# Tuning an antibody Fv against a TfoX/Sxy family protein

The target, a TfoX/Sxy family protein from Chloroflexota: MRPVGKLANLGPKSTQWLEAVGIRTEDDLEELGAVEAYRRVKARYPGRVSLNLLWALQGALLDLPWNEIPPDMKEKLRKEFGLGGLNQGIHDHRQKDKS

The starting Fv, numbered sequentially along each chain: VH: QVQLQESGPGLVAPSQSLSITCTVSGFPLRLYDVNWVRQPPGKGLEWLGMISPKGRTTYNSALKSRLSISKDNSKSQVFLKMNSLHTDDTARYYCARSQDIKLDYWGQGTTVTVSS VL: DIVLTQSPASLSASVGETVTITCRASGNINNRLAWYQQKQGKSPQLLVYYASILEDGVPSRFSGSGSGTQYSLKINSLQPDDFGSYYCQHRDGGFTFGGGTKLEIK

Computed backbone of the complex, before any changes:
């Protein structure tokens, strides 16, 4: 099982955050996907993470640098995070993440 | 125009192996998962397994011992192999692209009949 | 290992009616659920993902809702093109489908 800290874009800080929410291996991240992983980290560490972590997680899954994720994929991930939170009342950072 | 197209043998004898090829276009296999799903006549959908952009495979636990999924990124092809066929493996076999939780593009499927 | 139970297994309705199809999960799936439509003789098509997000190009008379273990697909003002089978699907590692709901014209 490959540790999550060995994946692209993920360093000691993001590894610490992921492990704190039970995401320790590449397998763990693949099972959840980038959006759900980001949602758990943001819930645990509000104010500490931005959409850059979402891009980093997706890039880790694809073995791509976070800044090379296709723009249409970023838009779908952003929509999934923002709209997926509506049923749970998780909307608090949507305007802050808009650039 | 994302497309997936399955190509399989049509008719296969019991106890033999099934091989199906999924040829994709309009997206690179290094960016998306590809899944195999089957549907017996008049019945529901059953997920068989998937292969990730990095080549990691995950299988339906009930069928795992009989399944093998592989791909060739340069040929845009994904392969399903199923061993030890039974007549109840008769189904329409689909490949489908996924990202995260959704299966957003599906092939037309190919019918495989397992019969003597 | 999550099991998805769809109800009803079949449903008859008239054009213009509103119908609701349900999907119950054996454990909390945290809105990681999608809905598909399969018309007779065709491949499945994605309608809804993350319980409530409508896929691009899907008519707004379709809507998904729910949380935890209980989820629904609602179809307002049925059109003739809406008849077929509907499947819910969960992903957590692998994928799991519900048993399906066949929607027939009355």
């Amino acid at each position: 099982m490959r540790p999550v800290g060995k994946l692209a874009n993920l360093g000691p800080k993001s590894t610490q955050w992921l492990e704190a929410v039970g995401i320790r291996t590449e397998d763990d991240l693949e099972e959840l996907g980038a959006v759900e992983a980001y949602r758990r980290v943001k819930a645990r560490y509000p104010g500490r993470v931005s959409l850059n972590l979402l891009w980093a997680l997706q890039g880790a899954l694809l073995d791509l640098p976070w800044n090379e994720i296709p723009p249409d994929m970023k838009e779908k991930l952003r929509k999934e995070f923002g709209l997926g939170g509506l049923n749970q009342g998780i909307h608090d950072h949507r305007q802050k993440d808009k650039s | 125009q994302v497309q997936l197209q399955e190509s399989g043998p049509g008719l296969v004898a019991p106890s033999q192996s099934l091989s199906i090829t999924c040829t994709v276009s309009g997206f690179p296999l290094r960016l998306y998962d590809v899944n195999w799903v089957r549907q017996p006549p008049g019945k529901g959908l059953e997920w068989l397994g998937m292969i990730s952009p990095k080549g990691r495979t995950t299988y339906n636990s009930a069928l795992k011992s009989r399944l093998s999924i592989s791909k060739d990124n340069s040929k845009s092809q994904v392969f399903l192999k199923m061993n030890s066929l039974h007549t109840d493996d008769t189904a329409r076999y689909y490949c489908a692209r996924s990202q995260d939780i959704k299966l957003d593009y599906w092939g037309q499927g190919t019918t495989v009949t397992v019969s003597s | 290992d999550i099991v998805l139970t769809q109800s009803p297994a079949s449903l008859s309705a008239s054009v213009g009616e509103t119908v609701t199809i349900t999907c119950r999960a054996s454990g909390n799936i945290n809105n990681r659920l999608a809905w598909y439509q399969q018309k007779q003789g065709k491949s499945p098509q994605l309608l809804v993902y993350y319980a409530s997000i409508l896929e691009d190009g899907v008519p707004s008379r379709f809507s998904g809702s729910g949380s935890g273990t209980q989820y629904s697909l609602k179809i307002n003002s049925l059109q003739p093109d809406d008849f077929g089978s509907y499947y819910c699907q969960h992903r957590d590692g692998g994928f799991t489908f519900g048993g399906g709901t066949k929607l027939e014209i009355k």

All structures and outcomes here are computed, not measured, and real binding may differ.

## Step 1

Could heavy-chain R56→K / light-chain G93→E cost the binder some grip? Yes, the predicted grip loosens. In CDR-H2, lysine keeps arginine's salt bridges to target D27 and E30 but no longer rests against E30. In CDR-L3, the new glutamate sits near target E31, where like charges probably repel.

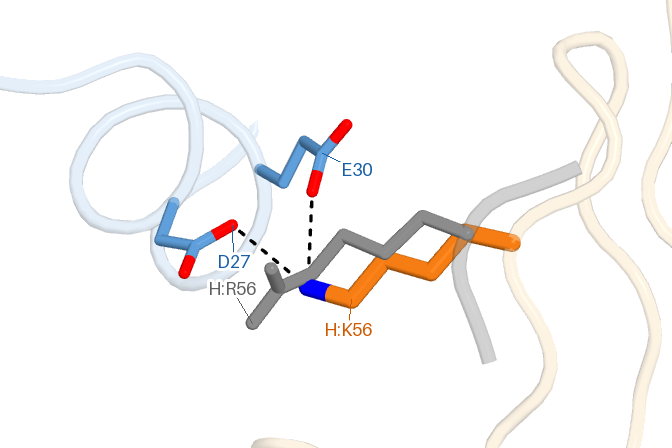
Heavy-chain R56→K beside target D27 and E30, with the old side chain gray, the new one orange and target residues blue. The close-ups each come from a single predicted structure, whose polar contacts are dashed; only those that persist from model to model count as bonds in the text.

## Step 2

What is expected of heavy-chain L31→I / D104→T? Binding is likely much impaired. L31 in CDR-H1 only grazes target L62, L64, P70 and M73, and D104 in CDR-H3 brushes target K76. The mutant cannot be placed reliably, and these faint contacts do not explain why.

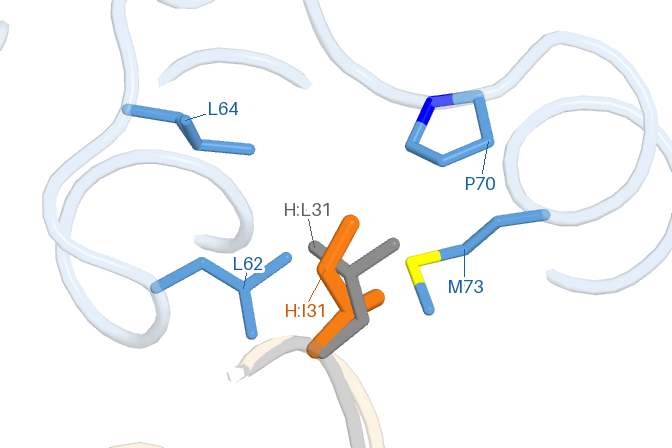
Heavy-chain L31→I with target L62, L64, P70 and M73.

## Step 3

Does heavy-chain K54→N / light-chain I53→S weaken or strengthen the grip? It weakens it sharply in the prediction, leaving no dependable pose. Though close to target R2, K54 pairs with target E26, hydrogen-bonds to the A60 backbone and lies against D63. I53 in CDR-L2 touches target L83. Shorter, neutral polar residues plausibly cannot replace these contacts.

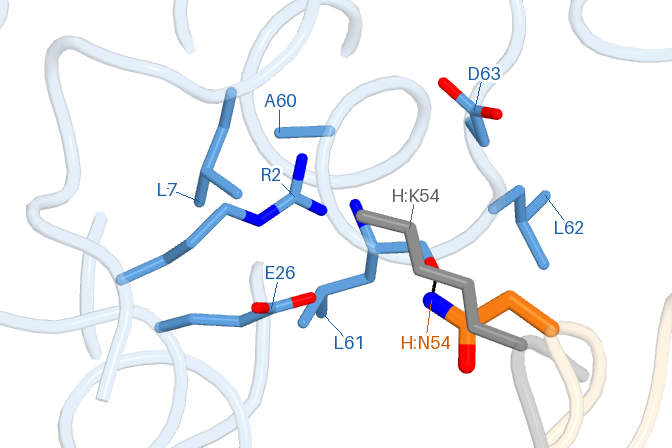
Heavy-chain K54→N among target R2, E26, A60 and D63.

## Step 4

Is heavy-chain D100→S / light-chain G93→R likely to hurt the interaction? No, it is predicted to help, and this design becomes the incumbent. In CDR-H3, an aspartate uncomfortably near target E80 gives way to a serine that hydrogen-bonds to it. Where glycine merely skimmed target E31, arginine lies along target D27 and forms a salt bridge. Both mutations suit an acidic surface, so either could contribute.

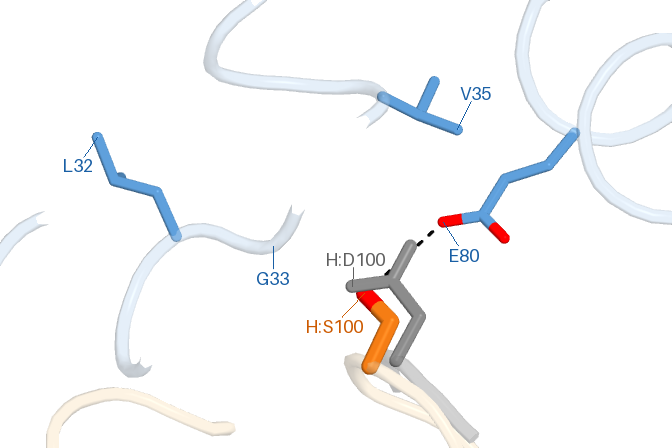
Heavy-chain D100→S with target L32, G33, V35 and E80.

## Step 5

Might heavy-chain P53→Y / light-chain D56→S loosen the hold? Yes, the modelled hold is far weaker, with no trustworthy pose. P53 sits against target L62, and D56 pairs with target K79. Tyrosine may crowd that spot or alter CDR-H2's shape, while serine cannot form a salt bridge.

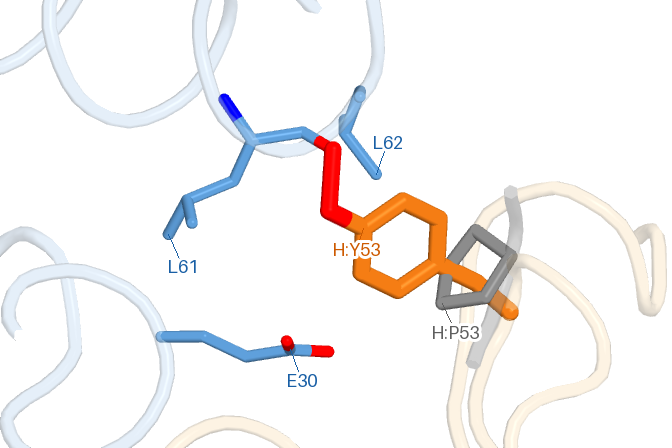
Heavy-chain P53→Y near target E30, L61 and L62.

## Step 6

How should light-chain R32→Y / R93→Y compare with the incumbent? Predicted binding is poorer. In CDR-L1, Y32 preserves the hydrogen bonds to the backbone of target E31 and L32, still touches L32 and also reaches E36. Y93 stays against target D27 but loses the salt bridge. Removing positive charge beside these acids probably outweighs the added contact.

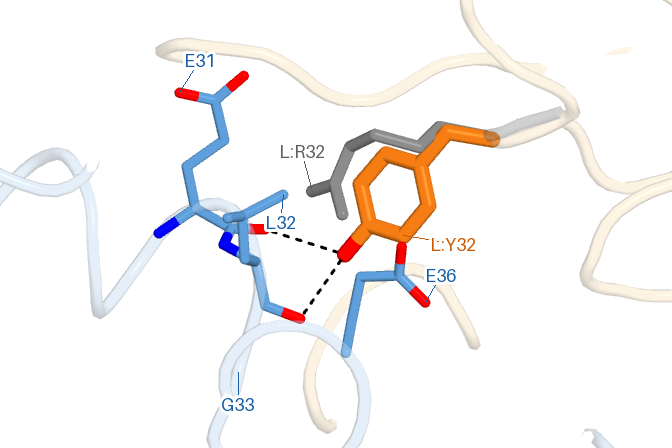
Light-chain R32→Y with target E31, L32 and E36, the old binder laid onto the new pose.

## Step 7

Would heavy-chain R56→K / light-chain R93→Y firm up or relax the grip? The computed grip relaxes. In the incumbent, R56 bridges to target E26, D27 and E30, whereas lysine misses E26. Y93 trades the D27 salt bridge for contact with target E31. Both changes thin the charge pairing along this acidic helix.

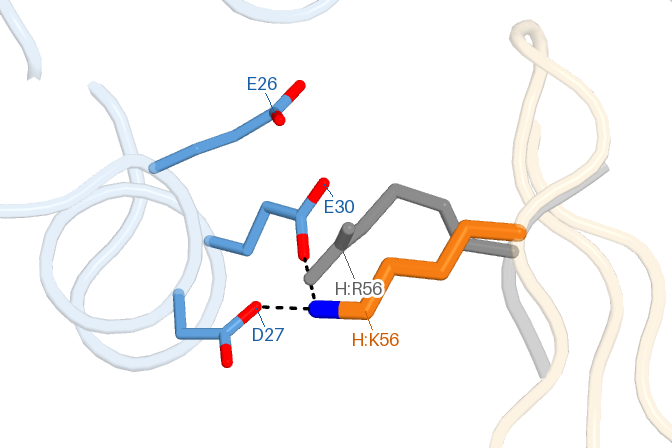
Heavy-chain R56→K facing target E26, D27 and E30.

## Step 8

Should we expect harm from heavy-chain L31→Y / light-chain R93→K? No, predicted binding stays about the same, and the incumbent remains. Tyrosine settles against target P70 and M73, which leucine only grazed. Lysine keeps the salt bridge to target D27 with less packing, suggesting that charge matters more here than arginine's shape.

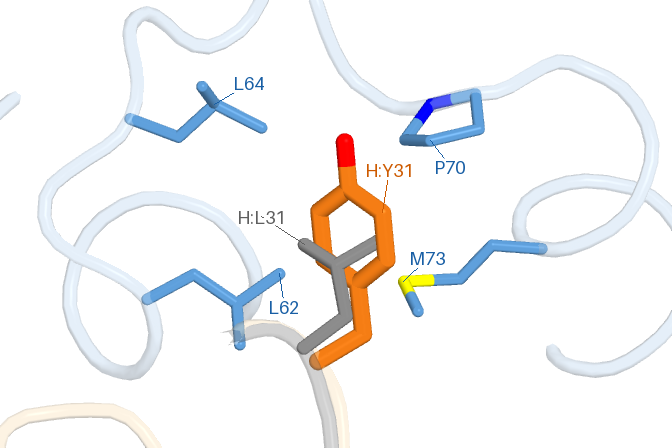
Heavy-chain L31→Y beside target P70 and M73.

## Step 9

Could heavy-chain R56→Q / S100→T cost any grip? No, the modelled grip is much as before, so neither is kept. Glutamine exchanges arginine's salt bridges for a hydrogen bond to target E26. Threonine loses the bond to target E80 and just brushes target L32 and G33. Meanwhile, light-chain R93 gains a salt bridge to target D28 and heavy-chain L31 meets target M73, which may compensate.

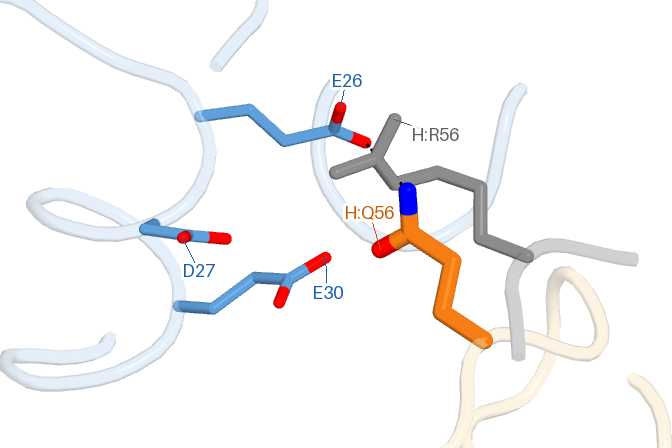
Heavy-chain R56→Q with target E26, D27 and E30.

## Step 10

What is the outlook for heavy-chain L31→F / light-chain R93→P? Binding is predicted to fall steeply. Phenylalanine makes hydrophobic contact with target L64, P70 and M73. Proline touches target E31 but abandons D27, and may constrain CDR-L3. Since a ring at heavy-chain 31 was tolerated in step 8, proline is the likelier culprit.

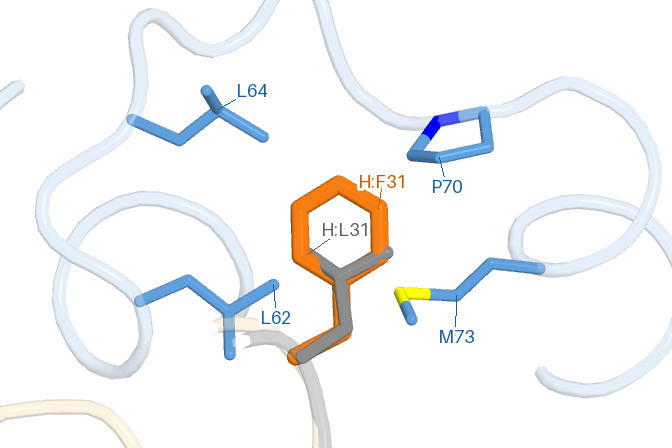
Heavy-chain L31→F against target L64, P70 and M73.

## Step 11

Does heavy-chain L31→I / R56→H strengthen or weaken the hold? It weakens the predicted hold greatly. Isoleucine nestles against target L62, P70 and M73, while histidine replaces arginine's salt bridges with a hydrogen bond to target E30. Glutamine lost those bridges without such a drop, so they are an incomplete explanation. L31→I also features in step 2, which casts suspicion on it.

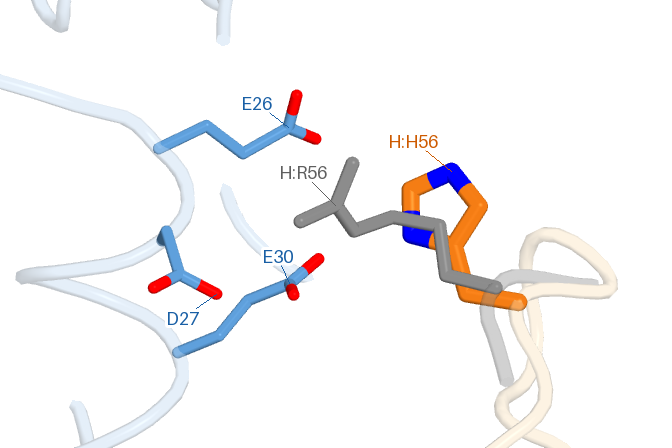
Heavy-chain R56→H near target E26, D27 and E30.

## Step 12

Is heavy-chain R56→A / light-chain I53→R likely to do damage? Yes, it is expected to hurt binding. Alanine is too short to keep any lasting contact with the acidic helix. I53 rests on target E80 in the incumbent, but arginine does not pair with that acid and only skims target K79 and G82. Both positions lose contact.

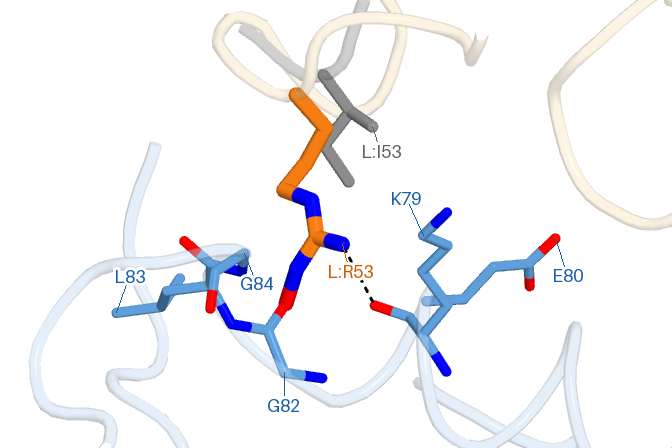
Light-chain I53→R with target K79, E80 and G82.

## Step 13

Where does heavy-chain Q99→F / K102→S leave the design? Predicted binding improves, making this the new incumbent. Glutamine touched target M73, whereas phenylalanine spreads across M73, K76 and L77, a helix face whose hydrocarbon surfaces suit a ring. Neither residue at 102 holds a steady contact, but heavy-chain D104 now pairs with target K76. The gain probably comes from this patch, although heavy-chain R56 slips away from target E26.

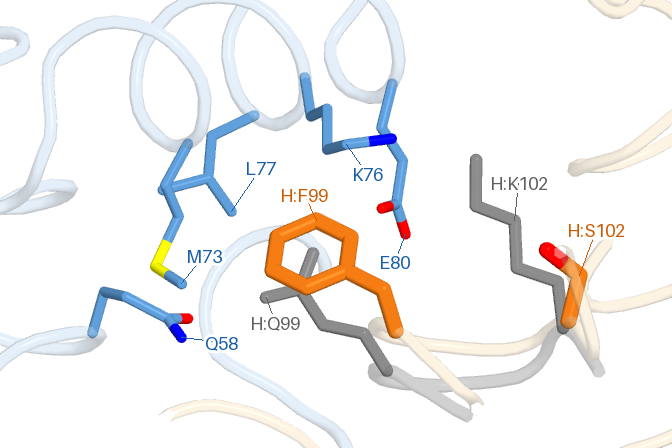
Heavy-chain Q99→F / K102→S near target M73, K76, L77 and E80.

## Step 14

Will light-chain L54→F / D56→N tighten or loosen the grip? Neither, as the computed grip is essentially unchanged and the incumbent stays. F54 gains a backbone hydrogen bond with target K79, while N56 gives up the salt bridge to it. Light-chain Y50 also loses hydrogen bonds to target E36 and R39. The K79 salt bridge therefore looks dispensable in this setting.

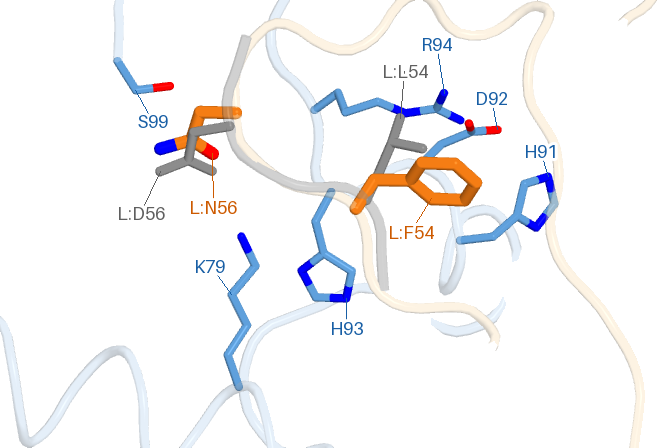
Light-chain L54→F / D56→N near target K79, the old binder laid onto the new pose.

## Step 15

Could heavy-chain S52→T / light-chain D92→S hurt the interaction? No, it should help according to the prediction, and the pair joins the incumbent. Heavy-chain 52 has no persistent target contact in either form. D92 pressed a negative charge against target E31, and serine, which only brushes it, presumably relieves the repulsion. Heavy-chain R56 also regains target E26, and heavy-chain K54 meets target L61.

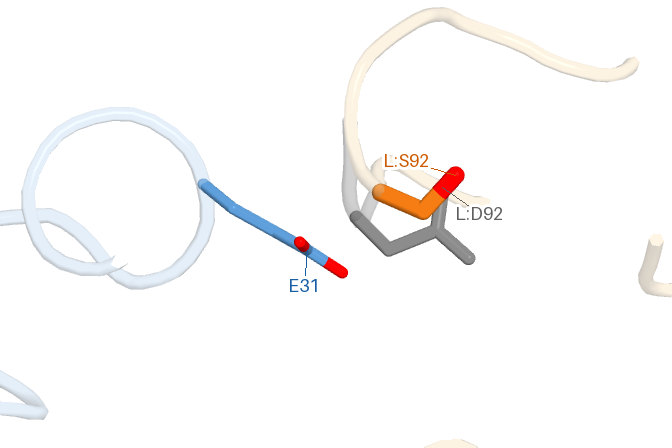
Light-chain D92→S beside target E31.

## Step 16

What follows from heavy-chain F99→Q / light-chain R93→G? Binding is likely impaired relative to the incumbent. Glutamine makes only glancing contact with target M73, K76 and L77, and glycine surrenders the D27 salt bridge and most contact with target E31. Restoring these starting residues together suggests that at least one of the replacements matters, without separating them.

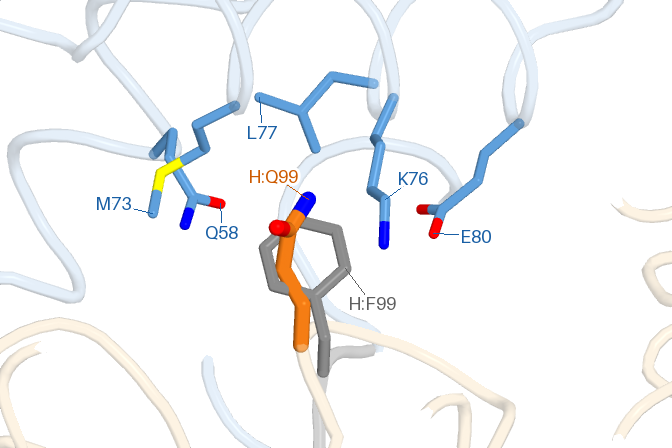
Heavy-chain F99→Q with target Q58, M73, K76 and L77.

## What the predictions favor

The best design comes from step 15. It carries heavy-chain S52→T / Q99→F / D100→S / K102→S and light-chain D92→S / G93→R, and is predicted to bind far better than the start, with a confidently modelled interface.

Its sequence: VH: QVQLQESGPGLVAPSQSLSITCTVSGFPLRLYDVNWVRQPPGKGLEWLGMITPKGRTTYNSALKSRLSISKDNSKSQVFLKMNSLHTDDTARYYCARSFSISLDYWGQGTTVTVSS VL: DIVLTQSPASLSASVGETVTITCRASGNINNRLAWYQQKQGKSPQLLVYYASILEDGVPSRFSGSGSGTQYSLKINSLQPDDFGSYYCQHRSRGFTFGGGTKLEIK

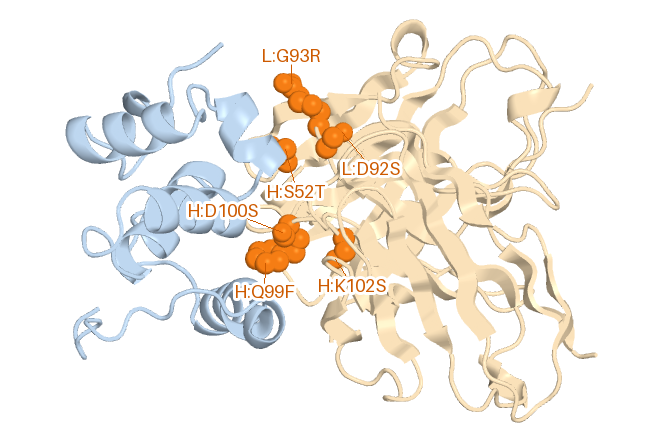
The final complex, with the target pale blue, the binder pale orange and the side chains that differ from the start as orange spheres.

Every step changes residues in pairs, so the roles of single positions remain inferences. Along the target's acidic helix of E26, D27, E30 and E31, the predictions favor long, positive side chains. These are lysine at heavy-chain 54 and arginine at heavy-chain 56 and light-chain 32 and 93. Lysine at light-chain 93 and glutamine at heavy-chain 56 each appear tolerable alongside another mutation.

On the helix bearing target M73, K76 and L77, they favor an aromatic ring at heavy-chain 99, supported by heavy-chain Y32 against M73 and D104 paired with K76. Small, neutral serines suit heavy-chain 100 and light-chain 92, next to target E80 and E31.

The predictions discourage acids facing those glutamates and uncharged residues at light-chain 93, especially proline. They also counsel caution with isoleucine at heavy-chain 31 and with replacing heavy-chain P53 or K54, which sit against target L62.